Target, cell shape determination protein CcmA from bacteria (possibly a single domain): MKLGARHPEVETVNPNDRMEGKGIQIGGSVGLAQDGVLRAEVKGDVRSSCKLVISKGSVVSGVVQARDIRLEGEVEGGVEGSGQVWLVAGSRLRSRCVAASLRIEPGADFSGEIRVGE

Starting design, a 72-residue minibinder: GKERPVPMWYDEKTGRVLVATEVDGTLIIKSVPATPEIMKLREELKKNPKPKPPYSIKPLKDGAYLARPYYQ

Predicted structure:
């Protein structure tokens, strides 16, 4: 079910974090209050209390924290889900993953520490 | 979906078992309580080991695990 048919895209970015015309870049951390899809390069952390999709082509330098996380892009700092973390084919995570349940598709580029369960 | 639990690692300190299964190529990793049913399954897998999963999973001393893919 869609939450108001909205996606937290460019509307949550920090306007001071602009560079070349290579898409949306954010120089700080991002917070989301509802289910959402991130389509940006973030040079900080991303936090949500809900479900979060890190879309293909997105890069998060810091840590992604959410309830459920679908990783289609790249996270450098780590992924911390209180529920399910799903590493989709083509995604990249070379650090650590915390999840209640961890799913890794063939073709996901994962190597790192995991902590699974409560 | 068909599920193949490989591997199972028992942590006596926490009383939990790390279970890695593969469903249609997707590796699913969960930590579950060491119930009698899970421990019985673990003993059966020792007698009839399954093929290695696509990841090597190794316990670390702080309760975390290190996961690395076997293939390039």
């Amino acid at each position: 079910m869609k939450l108001g048919a909205r996606h937290p895209e460019v509307e949550t970015v920090n306007p001071n974090d602009r560079m070349e015309g290579k898409g949306i870049q954010i120089g700080g951390s991002v917070g989301l209050a509802q289910d959402g899809v991130l389509r940006a390069e973030v040079k900080g952390d991303v936090r949500s209390s809900c479900k979060l999709v890190i879309s293909k082509g997105s890069v998060v330098s810091g840590v992604v924290q959410a309830r459920d996380i679908r990783l289609e892009g790249e996270v450098e700092g780590g992924v911390e889900g209180s529920g399910q973390v799903w590493l989709v084919a083509g995604s990249r995570l070379r650090s650590r993953c915390v999840a209640a349940s961890l799913r890794i598709e063939p073709g996901a580029d994962f190597s790192g520490e995991i902590r699974v369960g409560e | 979906g068909k599920e193949r639990p490989v591997p199972m690692w028992y942590d006596e300190k926490t009383g939990r078992v790390l279970v890695a299964t593969e469903v249609d190529g997707t590796l699913i990793i969960k930590s579950v309580p060491a119930t009698p049913e899970i421990m019985k399954l673990r003993e059966e897998l020792k007698k009839n080991p399954k093929p290695k999963p696509p990841y090597s999973i190794k316990p670390l001393k702080d309760g975390a695990y290190l996961a690395r893919p076997y293939y390039q």

The site comprises two target strands, Ser101 to Ile104 and Gly112 to Val116, with their adjoining loops. The starting binder pairs with both through backbone hydrogen bonds: its strand 3 with Leu102 and Ile104, and its strand 5 with Gly112 and Ile114. All structures and effects here are computed by comparing predicted interfaces, and none is measured. Each variant applies its swaps to the binder that is the running best.

## Variant 1

With p.Tyr55Glu + p.Asp62Glu + p.Ala67Trp, predicted affinity is lower. No reliable pose emerges, so the new contacts are unknown. In the starting binder, Tyr55 rests on target Ile104 and Phe110, Asp62 forms a salt bridge with target Arg115, and Ala67 lies against target Ile114. Charge on a hydrophobic patch or crowding by tryptophan could be responsible.

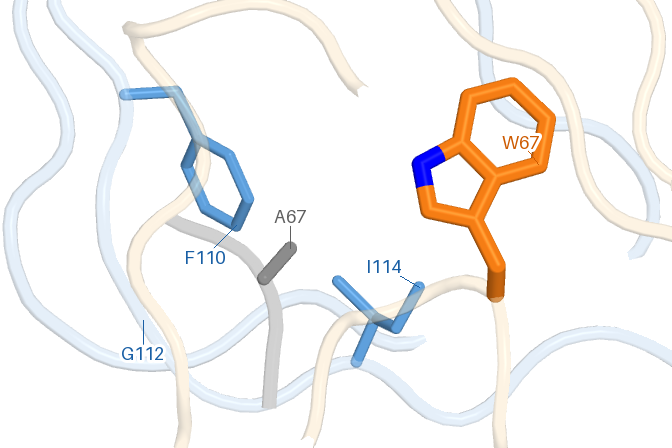
Binder p.Ala67Trp, overlaid on the earlier pose, near Phe110, Gly112 and Ile114, with the old side chain gray, the new one orange and target residues blue. Only one of the repeated predictions is pictured each time, with dashes for its possible hydrogen bonds; the text follows the consensus of the predictions, so the two can differ.

## Variant 2

The combination p.Leu27Gln + p.Ile28Lys + p.Leu60Ile is predicted to bind worse, and its placement is uncertain. The original side chains lie against target Ile104, Arg103 and Glu113, respectively. Lysine beside arginine may be repulsive, but the swaps cannot be separated.

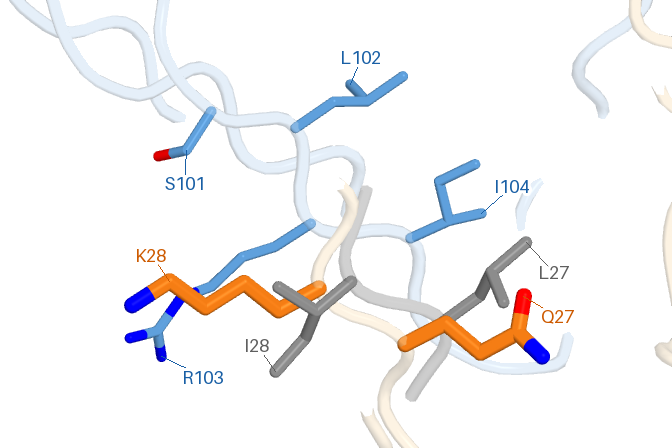
Binder p.Leu27Gln + p.Ile28Lys with target Ser101, Leu102, Arg103 and Ile104.

## Variant 3

Alone, p.Leu27Thr is predicted to weaken binding. Binder Leu27 both pairs with the backbone of target Ile104 and touches its side chain. The smaller, more polar threonine may give up packing that this particular design needs, though there is no dependable pose to confirm it.

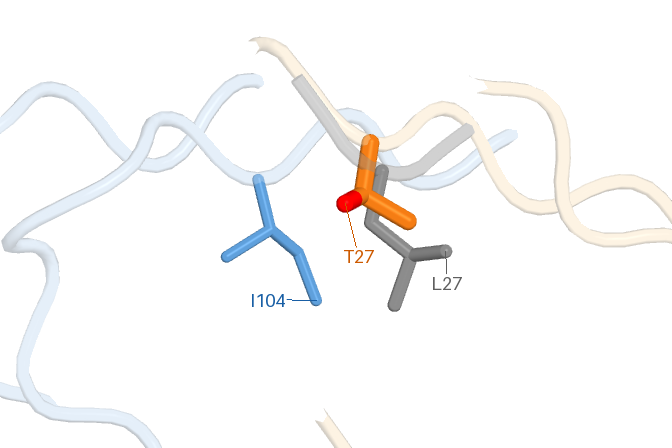
Binder p.Leu27Thr beside target Ile104.

## Variant 4

The pair p.Ser31Gln + p.Tyr65Glu gives a predicted loss and an unresolved complex. Binder Ser31 only grazes target Val116 and Gly117, whereas Tyr65 pairs with and covers target Ile114. Trading that ring for a charge is the likelier cost.

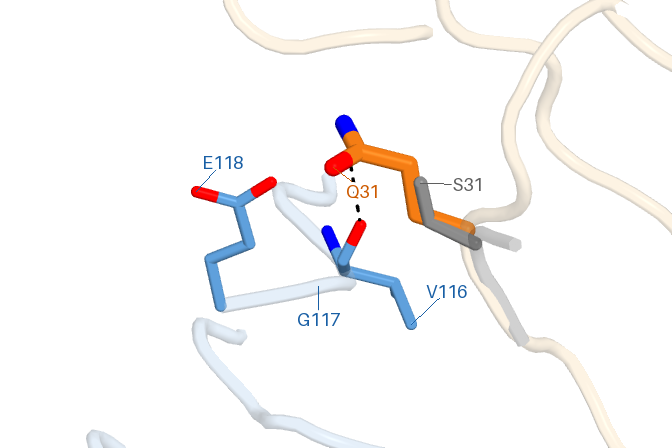
Binder p.Ser31Gln near target Val116, Gly117 and Glu118.

## Variant 5

Predicted affinity drops with p.Ile28Arg + p.Tyr55Ile, which cannot be placed reliably. One swap puts positive charge next to target Arg103. The other removes a tyrosine that touches target Ile104 and Phe110 and hydrogen-bonds to the Phe110 backbone. Either could matter.

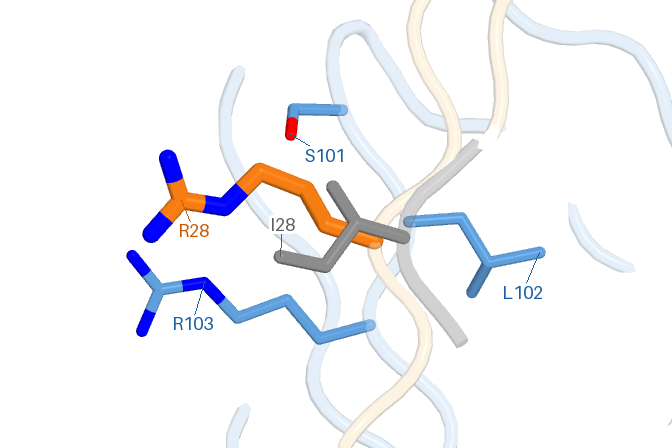
Binder p.Ile28Arg near target Ser101, Leu102 and Arg103.

## Variant 6

For p.Ile28Asp + p.Ser31Asn, predicted affinity is essentially unchanged. Binder Asp28 stays against target Arg103 and adds a salt bridge, while Asn31 reaches target Val116 and hydrogen-bonds to its backbone. Binder Ala64 also meets target Glu113. However, binder Ile29 and Ala67 both lose contact with target Ile114, which may cancel those additions.

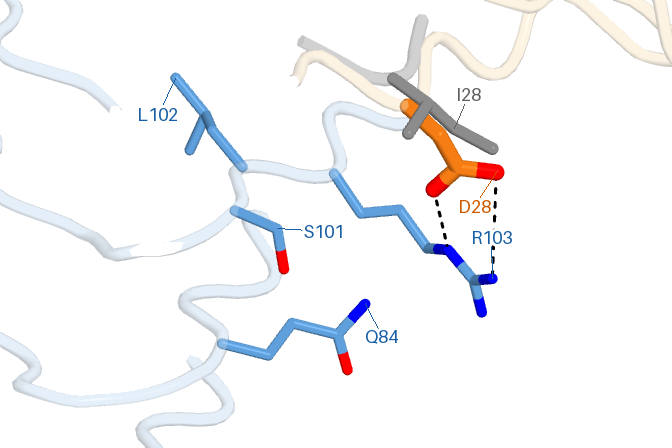
Binder p.Ile28Asp with target Gln84, Ser101, Leu102 and Arg103.

## Variant 7

The set p.Thr26Lys + p.Leu27Tyr + p.Ala64Leu is predicted to bind worse, without a trustworthy pose. Binder Thr26 lies on target Arg103, so lysine again brings like charges together. The other swaps add bulk, at target Ile104 and near target Ile114 and Arg115, that may not fit.

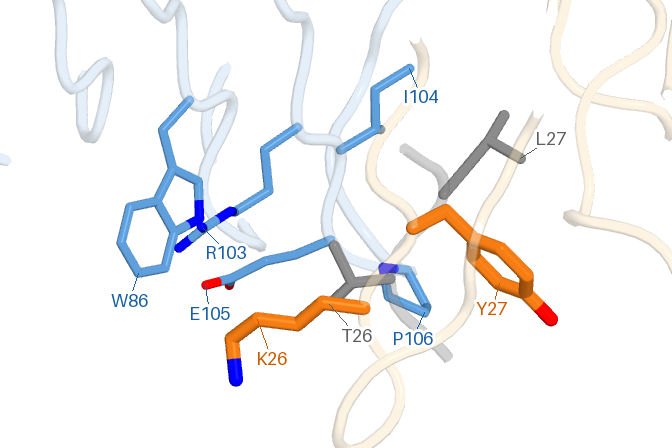
Binder p.Thr26Lys + p.Leu27Tyr near target Trp86, Arg103, Ile104, Glu105 and Pro106.

## Variant 8

With p.Ser31Thr + p.Ala64Val + p.Leu66Gln, predicted affinity is higher, and this becomes the running best. Binder Thr31 nestles against target Val116 and hydrogen-bonds to its backbone. Val64 reaches target Glu113, and Gln66 replaces simple contact with target Gly112 by a hydrogen bond to its backbone.

Binder Ile29 also picks up target Val116, while Asp62 loses its salt bridge to target Arg115. Threonine and valine are β-branched and generally suit strands, so they may steady the binder as well as add contact. This variant alone cannot divide the credit.

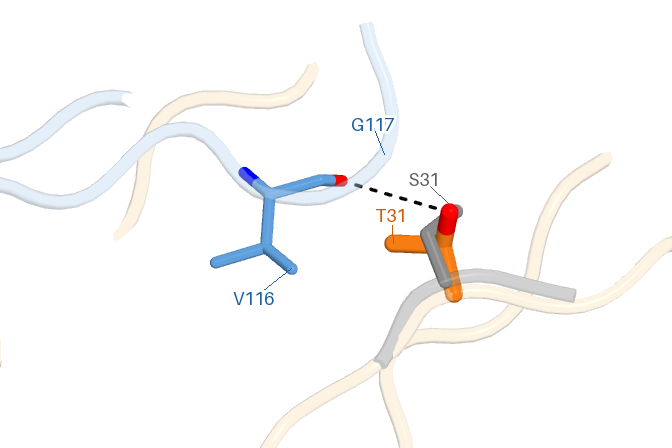
Binder p.Ser31Thr beside target Val116 and Gly117.

## Variant 9

The single swap p.Gln66Ala leaves predicted affinity about level. Alanine gives up the hydrogen bond to target Gly112 and only brushes that residue and Glu113, so the bond appears dispensable. The running best keeps Gln66.

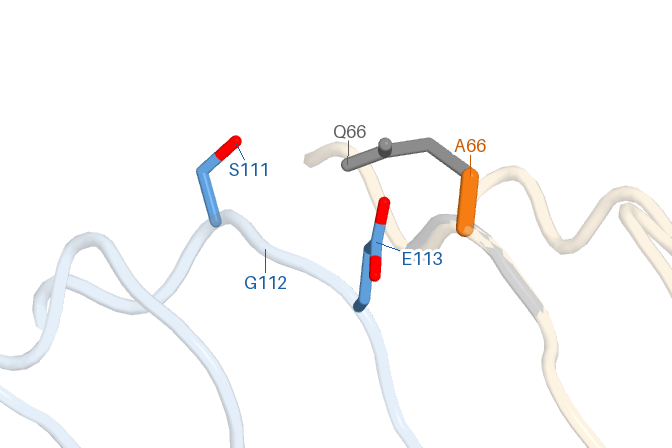
Binder p.Gln66Ala near target Ser111, Gly112 and Glu113.

## Variant 10

A large predicted loss follows p.Ile28Val + p.Ile29Glu + p.Tyr65Leu, and the pose becomes uncertain. Binder Ile29 touches target Leu102, Ile114 and Val116, a hydrophobic cluster poorly suited to glutamate. The other swaps shrink the side chains against target Arg103 and Ile114 and may contribute.

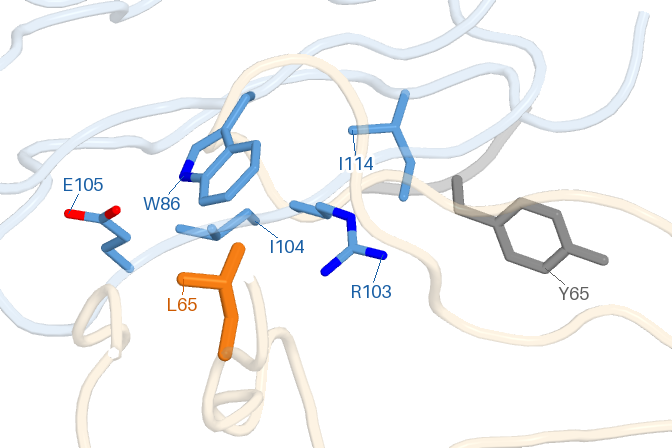
Binder p.Tyr65Leu, overlaid on the earlier pose, with target Trp86, Arg103, Ile104, Glu105 and Ile114.

## Variant 11

The pair p.Ile28Ser + p.Ala67Asp is predicted to bind far worse, with no settled placement. Serine offers target Arg103 less surface than isoleucine. Aspartate puts a charge where alanine meets target Ile114, and it is also a poor strand former.

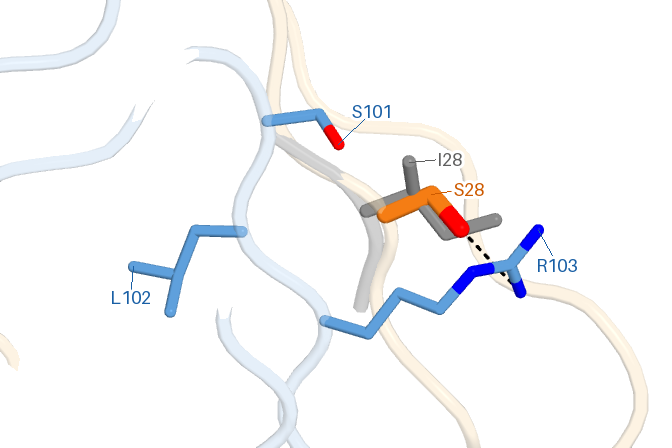
Binder p.Ile28Ser near target Ser101, Leu102 and Arg103.

## Variant 12

Two reversions, p.Val64Ala + p.Gln66Leu, lower predicted affinity. Binder position 64 loses its contact with target Glu113, and position 66 returns from hydrogen bonding to simple contact with target Gly112. The salt bridge from binder Asp62 to target Arg115 reappears but does not compensate. Since Gln66 is replaceable by alanine, losing Val64 is the more probable cause.

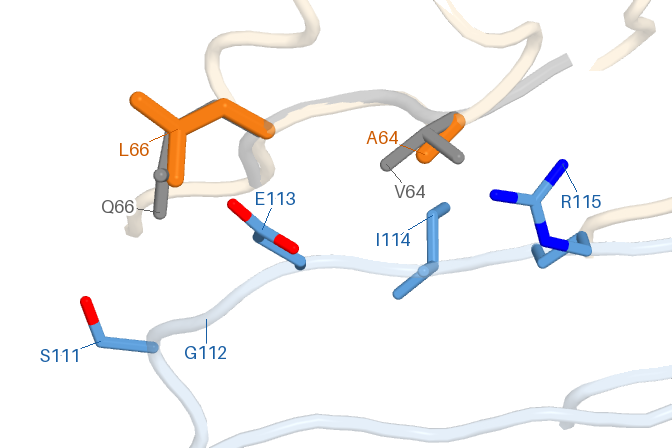
Binder p.Val64Ala + p.Gln66Leu along target Ser111 to Arg115.

## Variant 13

With p.Tyr65Met + p.Arg68Lys, predicted affinity is much lower and the complex is poorly defined. Binder Arg68 scarcely reaches target Ser111, and lysine keeps its charge. Suspicion therefore falls on Tyr65, whose rigid ring may cover target Ile114 better than flexible methionine.

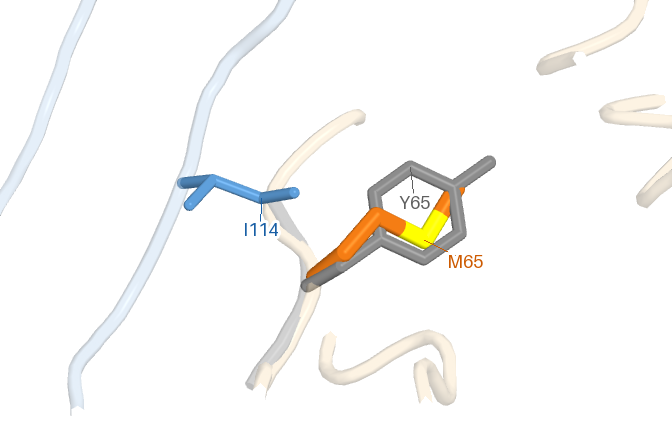
Binder p.Tyr65Met beside target Ile114.

## Variant 14

By itself, p.Val64Ser is predicted to weaken binding sharply, leaving no reliable pose. Binder Val64 lies against target Glu113, and serine lacks its nonpolar bulk and strong preference for strands. Lost contact is probably only part of the reason, because designs with the similarly small alanine here still dock.

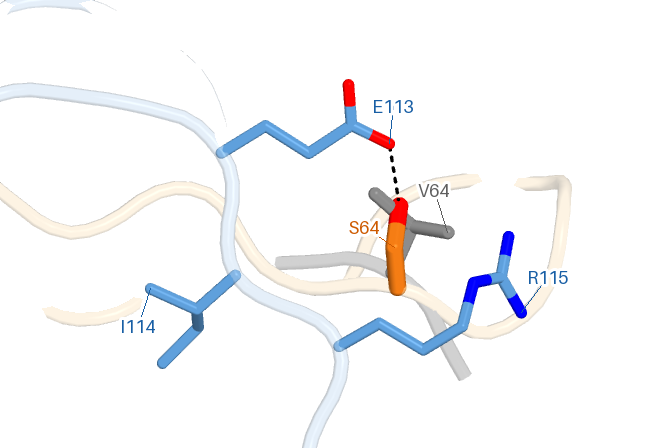
Binder p.Val64Ser near target Glu113, Ile114 and Arg115.

## Variant 15

For p.Leu27Val + p.Ile29Thr, the predicted loss is large and the placement doubtful. Both positions pair with the target backbone, at Ile104 and Leu102 respectively. Both new residues suit strands, so a plausible cost is the smaller, more polar Thr29 facing target Leu102, Ile114 and Val116.

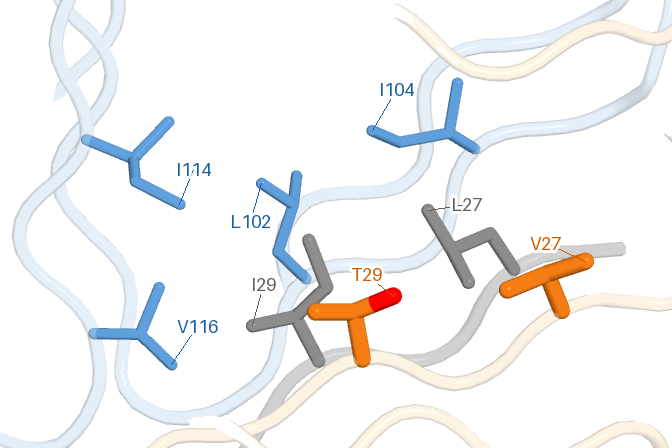
Binder p.Leu27Val + p.Ile29Thr, overlaid on the earlier pose, with target Leu102, Ile104, Ile114 and Val116.

## Variant 16

The single swap p.Pro5Ile is predicted to bind far better and becomes the running best. Position 5 sits in binder strand 1, where neither residue makes steady contact with the target. Elsewhere, binder Thr26 regains contact with target Arg103 and Thr31 loses its packing against target Val116.

These small shifts do not explain the gain. Proline lacks a backbone NH and disrupts strands, so isoleucine may stabilize the binder's own sheet.

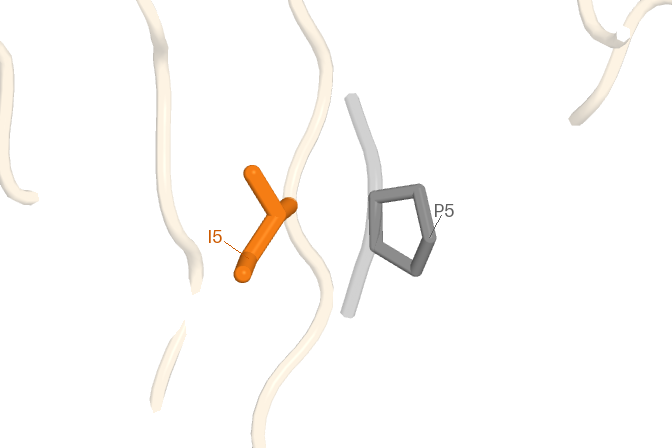
Binder p.Pro5Ile, with no target residue close enough to be drawn.

## Variant 17

Together, p.Leu27Thr + p.Ala67Val are predicted to strengthen binding, and both are kept. Binder Thr27 preserves the backbone bond to target Ile104. Val67, like the alanine it replaces, pairs with target Gly112 and touches Phe110 and Ile114, perhaps filling that space more fully. Binder Thr31 regains packing on target Val116, while Ile29 loses packing on target Leu102 and Tyr55 loses both its contacts with target Phe110.

The same p.Leu27Thr gives a predicted loss in the starting design. Here Leu27 has already stopped packing on target Ile104, so replacing it may cost less, or Val67 may outweigh the cost.

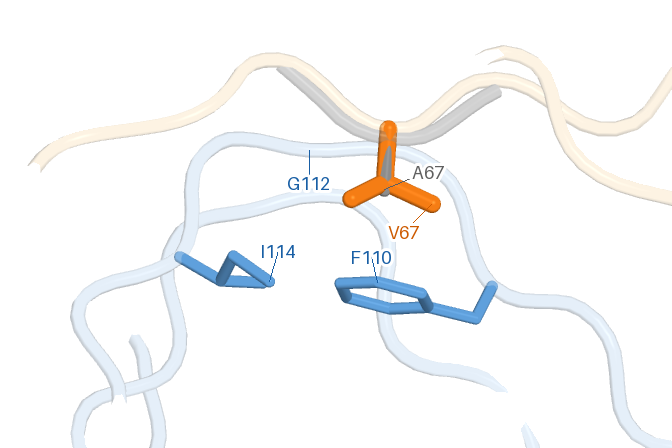
Binder p.Ala67Val with target Phe110, Gly112 and Ile114.

## Design and site requirements

Variant 17 is the overall best: GKERIVPMWYDEKTGRVLVATEVDGTTIIKTVPATPEIMKLREELKKNPKPKPPYSIKPLKDGVYQVRPYYQ

It carries p.Pro5Ile + p.Leu27Thr + p.Ser31Thr + p.Ala64Val + p.Leu66Gln + p.Ala67Val. It has a confidently modelled interface and is predicted to bind far better than the starting design.

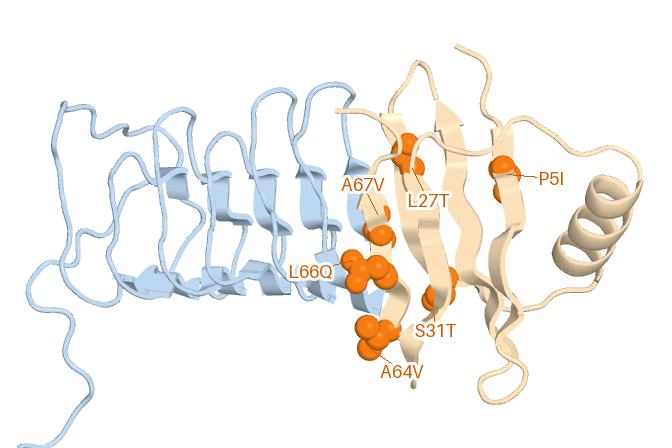
The whole final complex, with the target pale blue, the binder pale orange and side chains that differ from the start as orange spheres.

The predictions favor a binder that pairs with both target strands: binder positions 27 and 29 with Ile104 and Leu102, and positions 65 and 67 with Ile114 and Gly112. Hydrophobic side chains around target Ile114 appear central, namely Ile29, Tyr65 and a compact residue such as valine at 67. Every variant that changes position 29 or 65 is predicted to bind worse, although always alongside other swaps.

Around that core, the predictions favor binder Val64 against target Glu113 and isoleucine over proline at position 5, away from the interface. The best design also has Thr31 at target Val116 and Tyr55 on target Ile104. Position 66 tolerates alanine, threonine at 27 depends on its context, and salt bridges to target Arg103 or Arg115 bring no evident predicted gain.

The clearest swap to avoid is serine at 64. Combined swaps also argue, less firmly, against positive charge at 26 or 28 beside target Arg103, acidic residues at 29, 55, 65 or 67, and large aromatic rings at 27 or 67.